# Side-chain replacements in a nanobody directed at a DUF1080 protein

The site on this bacterial DUF1080 domain-containing protein posed a mixed chemical problem. Its strands presented a cluster of aromatic side chains, while the adjoining loops carried asparagines and residues of opposite charge. A binder had to cover the nonpolar surface and also supply partners for the polar groups that it screened from water.

Target sequence: MNSFIGTWQDQGNAKITITGSQNFLTVTYNNGRGPFQGFEIDLTSPVINVNFTDDAPFVGVLGINNGKTQIFWINATVWTKI

Starting nanobody (VHH) sequence: ELQLVESGGGLVQAGGSLTVSCAASGDIFNIKAMGWSRQAPGKERELVAEILRNGVTLYADTVKGRFTISRDNAKNTLYLQMNSLKPEDTAMYYCAARTRGGPSGFDHWGQGTQVTVSG

The two are predicted to dock like this:
């Protein structure tokens, strides 16, 4: 089971849905931004790479903070699983 | 420093039209997208429209077909043309910008301009 699959929220209250199977992921915002393609590397701390084709590719790391599942992006952005 | 200043809000009758504007100044070259959000009393802030650097426009379903976002790059001004206004469109309208890229949400906000639709 891929821990990135599900619904996420950023700081601006945007809702993001990650779908897919195995290591291949699709990232879609609720306002229609996307879809973006990504892939997952299943490490001790799982890693996601997403190609935001309207900008640039970004890498994020899965983690737990205060009981919440989060993606910590390399630009210090945080998504929280909802 | 990036600054966003809204104007053009006001009172309008249901079925009417209104355009709100947002002047961007300062560090404008790092803007990846601009957009409009709104917040009515007691409600969650809602993303209304977004325009990406490449010109692609995105709309919330609640405003699609009625609202048009556009940007005048020469004036660094963002517009939201609102047609067929309804009382439920009453809210504080905030200009927003996304500067940090990719997965970031909007990270800069204006002070807001009030739009009130009486019906």

All structures were computed, and the effect of each replacement was inferred from the predicted interface rather than measured. Residues are numbered sequentially along each chain, without an antibody numbering scheme.

In the starting model, P103 of the binder's CDR3 loop lay against the target's aromatic cluster, and its neighbours formed hydrogen bonds to target R33, D55, N75 and T77. CDR2 met target N31, R33 and D54, and framework residue E44 paired with target K15. Each mutant was built on the current lead, initially the starting design, and compared with it.

## CDR3 and the aromatic cluster

With S104G installed in CDR3, the nanobody was predicted to be a superior binder. The serine had formed hydrogen bonds to target N75 and T77, whereas glycine only grazed these residues and D10. Binder R100 gained a hydrogen bond to the backbone of target A76, and binder K32 lost its salt bridge to target D55. These contacts did not readily explain the gain, although glycine may have let the loop settle with less strain. The mutant became the current lead.

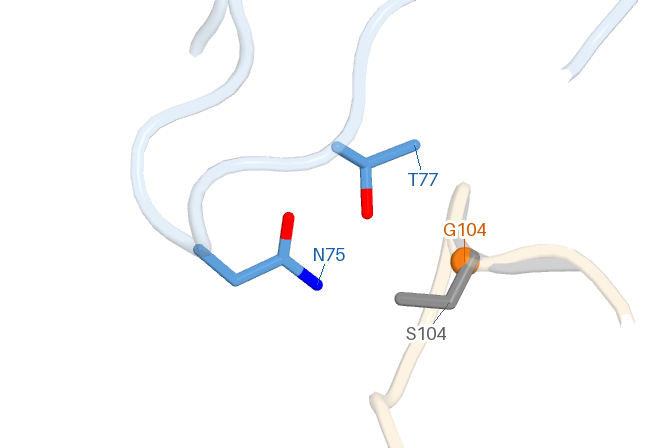
Close-up of S104G, with the old side chain in gray, the new residue in orange and target N75 and T77 in blue. Only one of the repeated predictions is pictured each time, with dashes for its possible hydrogen bonds; the text goes by what most predictions agree on, which may be fewer bonds.

The P103R mutant was expected to bind far less avidly than the current lead. The proline had rested against target F52, F58, W73, T77 and W79, with a backbone hydrogen bond to W79. With arginine, no reliable binding orientation emerged. Loss of the compact, rigid ring was a plausible cause, perhaps compounded by bringing a charge to a largely nonpolar surface.

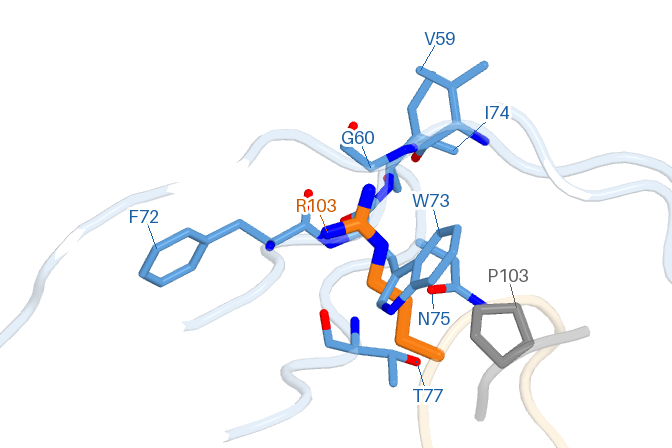
P103R laid onto the earlier design's pose, with target residues including F72, W73, N75 and T77.

The G102Y replacement, one position earlier in CDR3, sharply reduced predicted affinity. The glycine backbone had formed hydrogen bonds to target R33 and D55, but the tyrosine mutant could not be placed on the target with confidence. Such a close approach by the main chain may have left little room for a side chain.

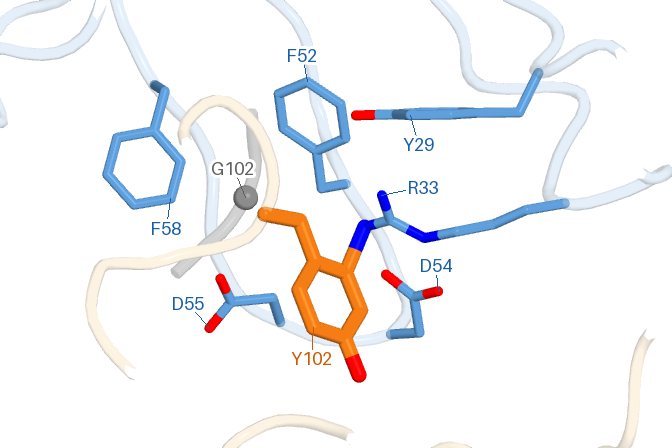
G102Y shown with target Y29, R33, F52, D54, D55 and F58.

With R100G in CDR3, the binder's modelled hold on the target loosened. The arginine had donated a hydrogen bond to the backbone of target A76, and glycine made no consistent contact. Binder P103 picked up a contact with target N75, while binder L52 lost its packing against target D54. The long side chain probably helped to tether this end of the loop.

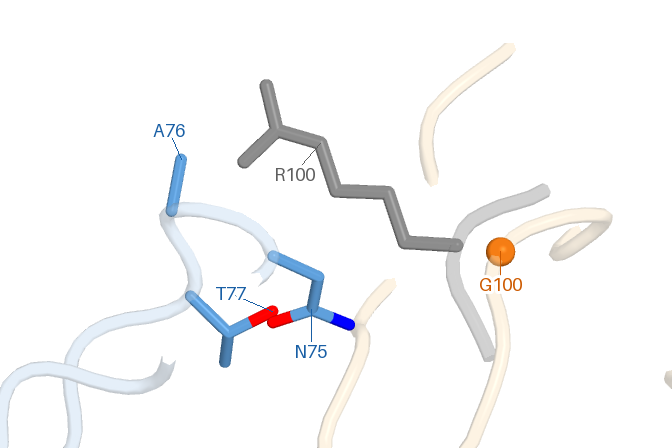
R100G beside target N75, A76 and T77.

With G102W installed, the nanobody was predicted to be a far inferior binder. In place of the arrangement that bonded the glycine backbone to target R33 and D55, the model gave no dependable complex. The indole offered ample surface for aromatic packing, but the loop apparently could not accommodate it at this position.

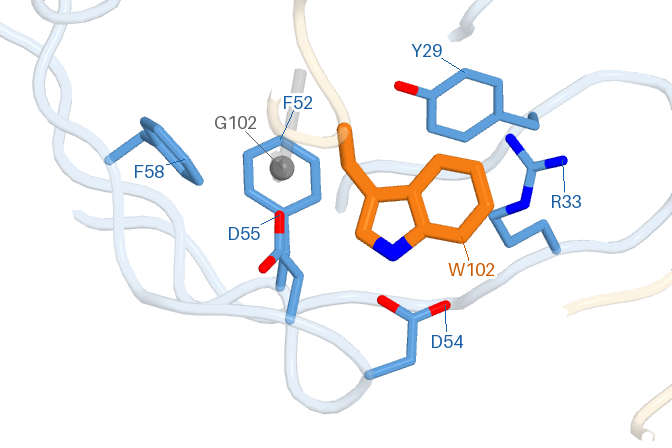
G102W among target Y29, R33, F52, D54, D55 and F58.

## CDR2, CDR1 and the target's polar loops

The L58Y mutant, altered in CDR2, was expected to bind more avidly than the current lead. Leucine had lain against target N31, G32 and R33. Tyrosine covered G32, R33 and D54 and added a hydrogen bond to D54, suggesting that a flat ring with a polar tip suited this polar surface. Elsewhere, binder Y59 gained a backbone-to-backbone hydrogen bond with target N31, and binder R100 bonded to the backbone of target N75. L58Y was carried forward alongside S104G.

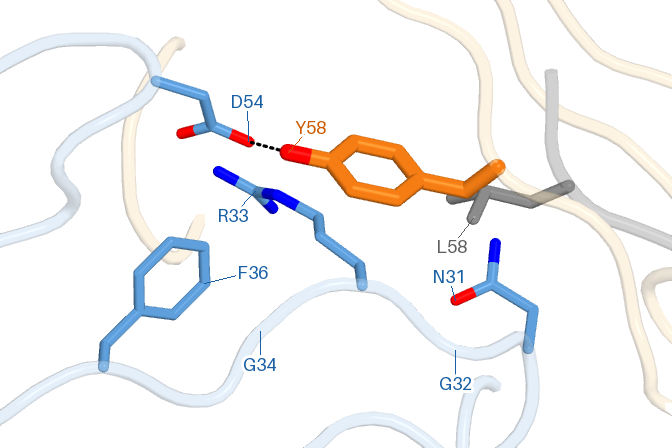
L58Y with target N31, G32, R33, G34, F36 and D54.

The N30S replacement in CDR1 was essentially neutral with respect to predicted affinity. Neither asparagine nor serine made a persistent contact with the target, so the exchange of these small polar residues presumably left the interface undisturbed. The current lead kept N30.

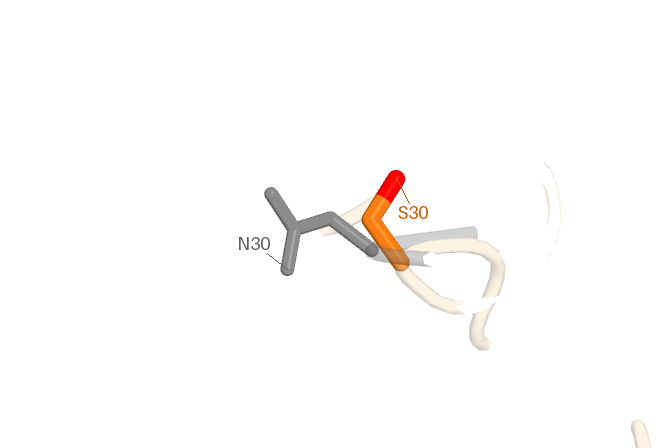
N30S, with no target residue near enough to be drawn.

With E50N in CDR2, the computed hold on the target loosened greatly. Glutamate had formed a hydrogen bond to target N31, which the asparagine scarcely reached. Asparagine is shorter by a methylene and uncharged, so either the reach of the side chain or the strength of its carboxylate as an acceptor may have mattered.

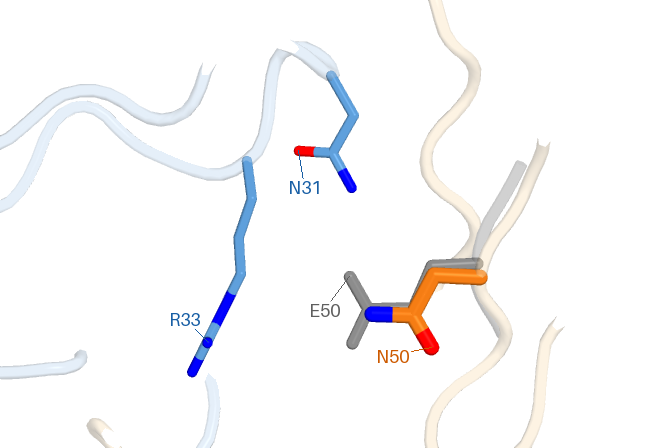
E50N next to target N31 and R33.

With Y58K installed, the nanobody was predicted to be a much poorer binder. Lysine still lay along target G32 and R33 but lost the tyrosine's packing and hydrogen bond with D54. No salt bridge to that aspartate appeared in their place. A flexible cation seemed a poor substitute for the ring, particularly beside the positive charge of target R33.

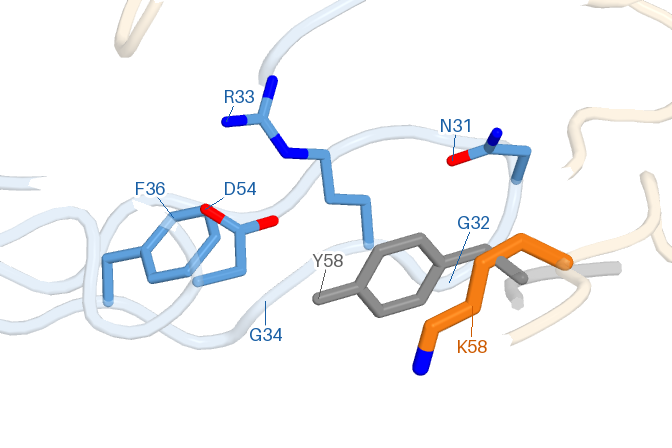
Y58K with target N31, G32, R33, G34, F36 and D54.

## CDR3 and CDR2 across the aromatic cluster and its polar rim

The G102E mutant was expected to bind far less avidly than the current lead. Glutamate formed a salt bridge with target R33 and a hydrogen bond to Y29, and packed against R33, F52 and D55. However, it put like charges together at D55, and the backbone bond to R33 disappeared while that to D55 remained.

The changes spread through the interface. Binder K32 regained its salt bridge to target D55, and binder Y58 and R100 gained packing against target N31 and T77, respectively. Binder L47 and Y59 lost their contacts with target N31, and binder Y58 lost its hydrogen bond to target D54. The added interactions apparently did not repay the cost of fitting a side chain here.

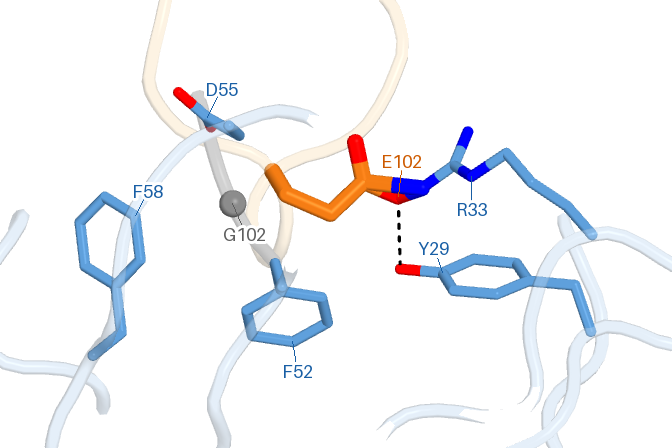
G102E among target Y29, R33, F52, D55 and F58.

The P103V replacement greatly reduced predicted affinity. Proline's contacts with the aromatic cluster gave way to a complex of uncertain geometry. Because valine is nonpolar and similar in size, the result suggested that the ring's shape or its restraint of the backbone counted for more than hydrophobicity alone.

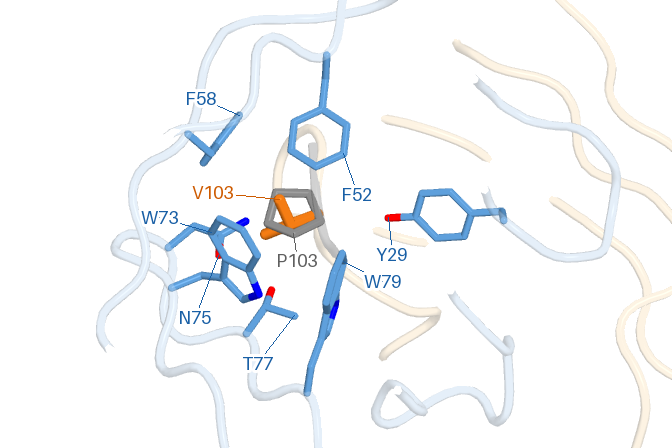
P103V with target Y29, F52, F58, W73, N75, T77 and W79.

With E50L, the binder's modelled hold loosened severely. Leucine could not reproduce the glutamate's hydrogen bond to target N31 and found no stable contact of its own. Binder R100 also lost its bond to the backbone of target N75. Together with E50N, this pointed to a need for a well-placed carboxylate that neither a shorter amide nor a hydrocarbon met.

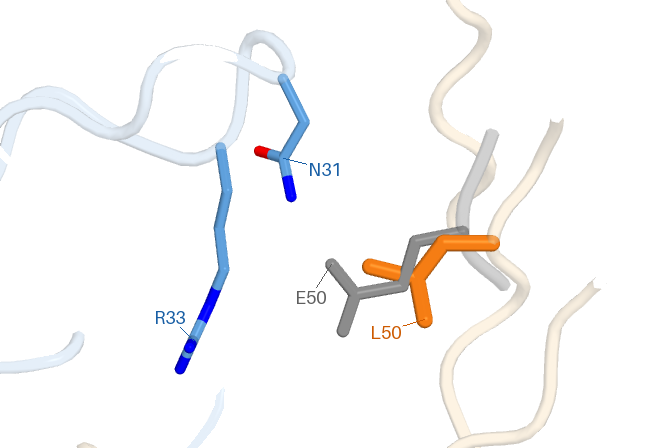
E50L next to target N31 and R33.

With P103F installed, the nanobody was predicted to be a far weaker binder. Phenylalanine might in principle stack with the target aromatics that proline had contacted, yet no convincing complex was obtained. The larger side chain probably fitted the space poorly, and it could not constrain the loop as proline did.

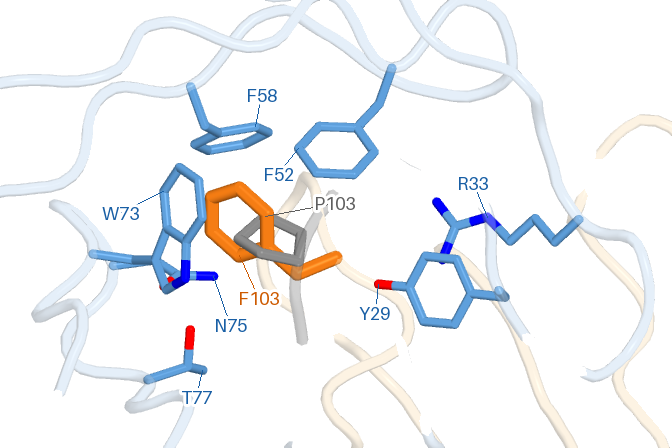
P103F with target Y29, R33, F52, F58, W73, N75 and T77.

The R100A mutant was expected to bind less avidly than the current lead. In this lead the arginine had formed a hydrogen bond to the backbone of target N75, which alanine merely brushed. Since alanine and glycine both fell short, the missing side chain was a likelier explanation than the extra flexibility of glycine.

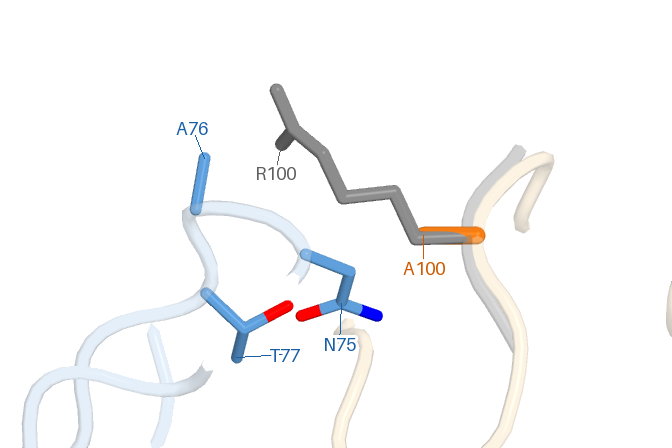
R100A beside target N75, A76 and T77.

The Y58E replacement strongly reduced computed affinity. Tyrosine had spanned target G32, R33 and D54, whereas the glutamate mutant had no well-defined placement. As with lysine, removal of the ring and its hydroxyl was a likely cause, and repulsion from target D54 may have added to the penalty.

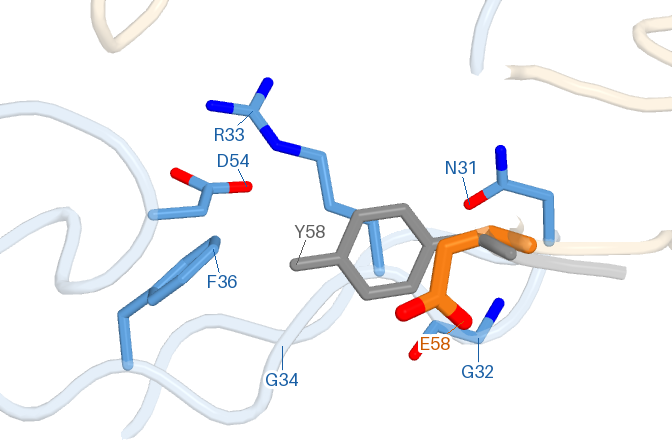
Y58E with target N31, G32, R33, G34, F36 and D54.

With P103L, the predicted hold on the target became much looser. The model could not settle on a binding arrangement, leaving no new contacts to compare with proline's seat among the aromatics. Leucine's adaptable hydrocarbon chain did not stand in for the ring, which again implicated the particular geometry of proline.

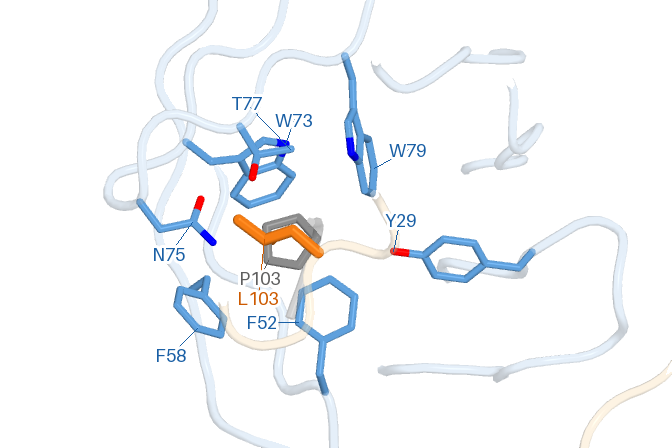
P103L with target Y29, F52, F58, W73, N75, T77 and W79.

With G102F installed, the nanobody was predicted to be a far inferior binder. Phenylalanine packed against target R33, F52 and D55 and retained the backbone hydrogen bond to D55. The backbone bond to R33 was lost, however, as was the contact between binder P103 and target T77. The ring appeared to gain its packing by disturbing the seating of the loop.

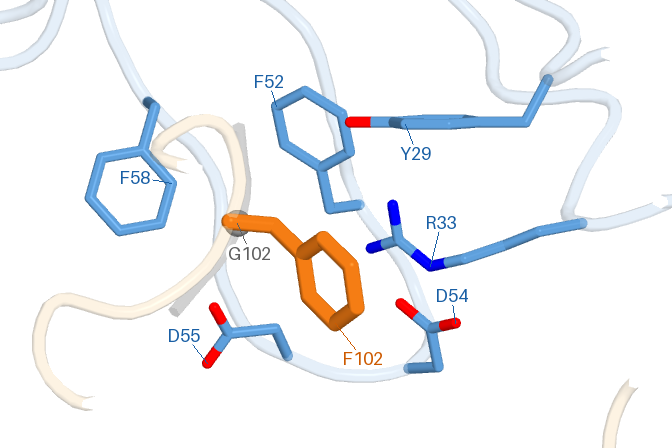
G102F among target Y29, R33, F52, D54, D55 and F58.

The Y59K mutant, altered in CDR2, was expected to bind about as well as the current lead. Lysine preserved the backbone-to-backbone hydrogen bond that tyrosine had made with target N31. That interaction used no side-chain atoms, which probably explained the tolerance. The replacement was not carried forward.

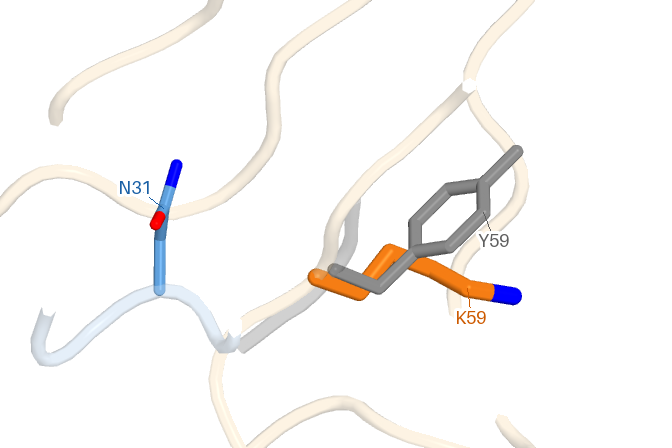
Y59K beside target N31.

The G102A replacement greatly reduced predicted affinity. Alanine kept the backbone hydrogen bonds to target R33 and D55, added another to Y29, and packed against F52, D55 and F58. Its neighbours fared less well, as binder G101 lost its backbone bond to target N75 and binder P103 lost contact with target T77. Even a methyl group seemed enough to unsettle the loop, either by crowding or by disfavoring a backbone conformation open to glycine.

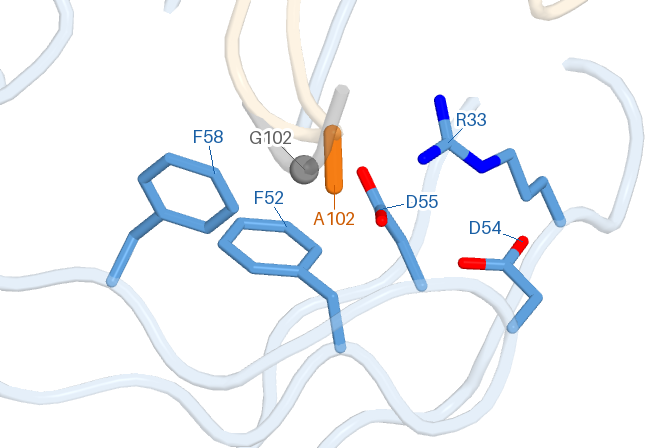
G102A among target R33, F52, D54, D55 and F58.

## The interface as a whole

The best design carried S104G and L58Y. It was predicted to bind far better than the starting nanobody, although confidence in its modelled interface was only moderate.

Final sequence: ELQLVESGGGLVQAGGSLTVSCAASGDIFNIKAMGWSRQAPGKERELVAEILRNGVTYYADTVKGRFTISRDNAKNTLYLQMNSLKPEDTAMYYCAARTRGGPGGFDHWGQGTQVTVSG

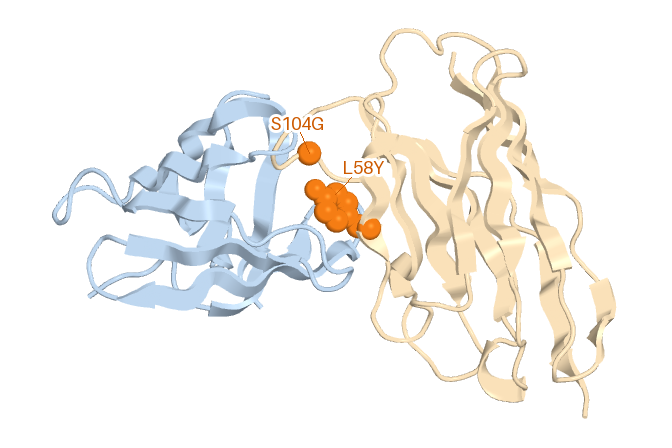
The whole final complex, with the target in pale blue, the binder in pale orange and the replacements S104G and L58Y marked by orange spheres.

The predictions favored a compact CDR3 tip that brought its backbone close to the target. Binder position 102 called for glycine, bonded to target R33 and D55, and position 103 for proline, seated against target F52, F58, W73, T77 and W79. Glycine was preferred to serine at binder position 104. At position 100, an arginine able to reach the target backbone around N75 did better than small residues.

In CDR2, the predictions favored glutamate at binder position 50 to engage target N31, and tyrosine at position 58 to cover target G32 and R33 while bonding to D54. Binder position 59 and CDR1 position 30 each tolerated the one replacement tried. The changes to avoid were a side chain at binder position 102, loss of the proline at 103, truncation at 100, a shorter or nonpolar residue at 50, and a charge in place of the ring at 58. In these models, preserving the fit of the CDR3 tip counted for more than adding contacts to it.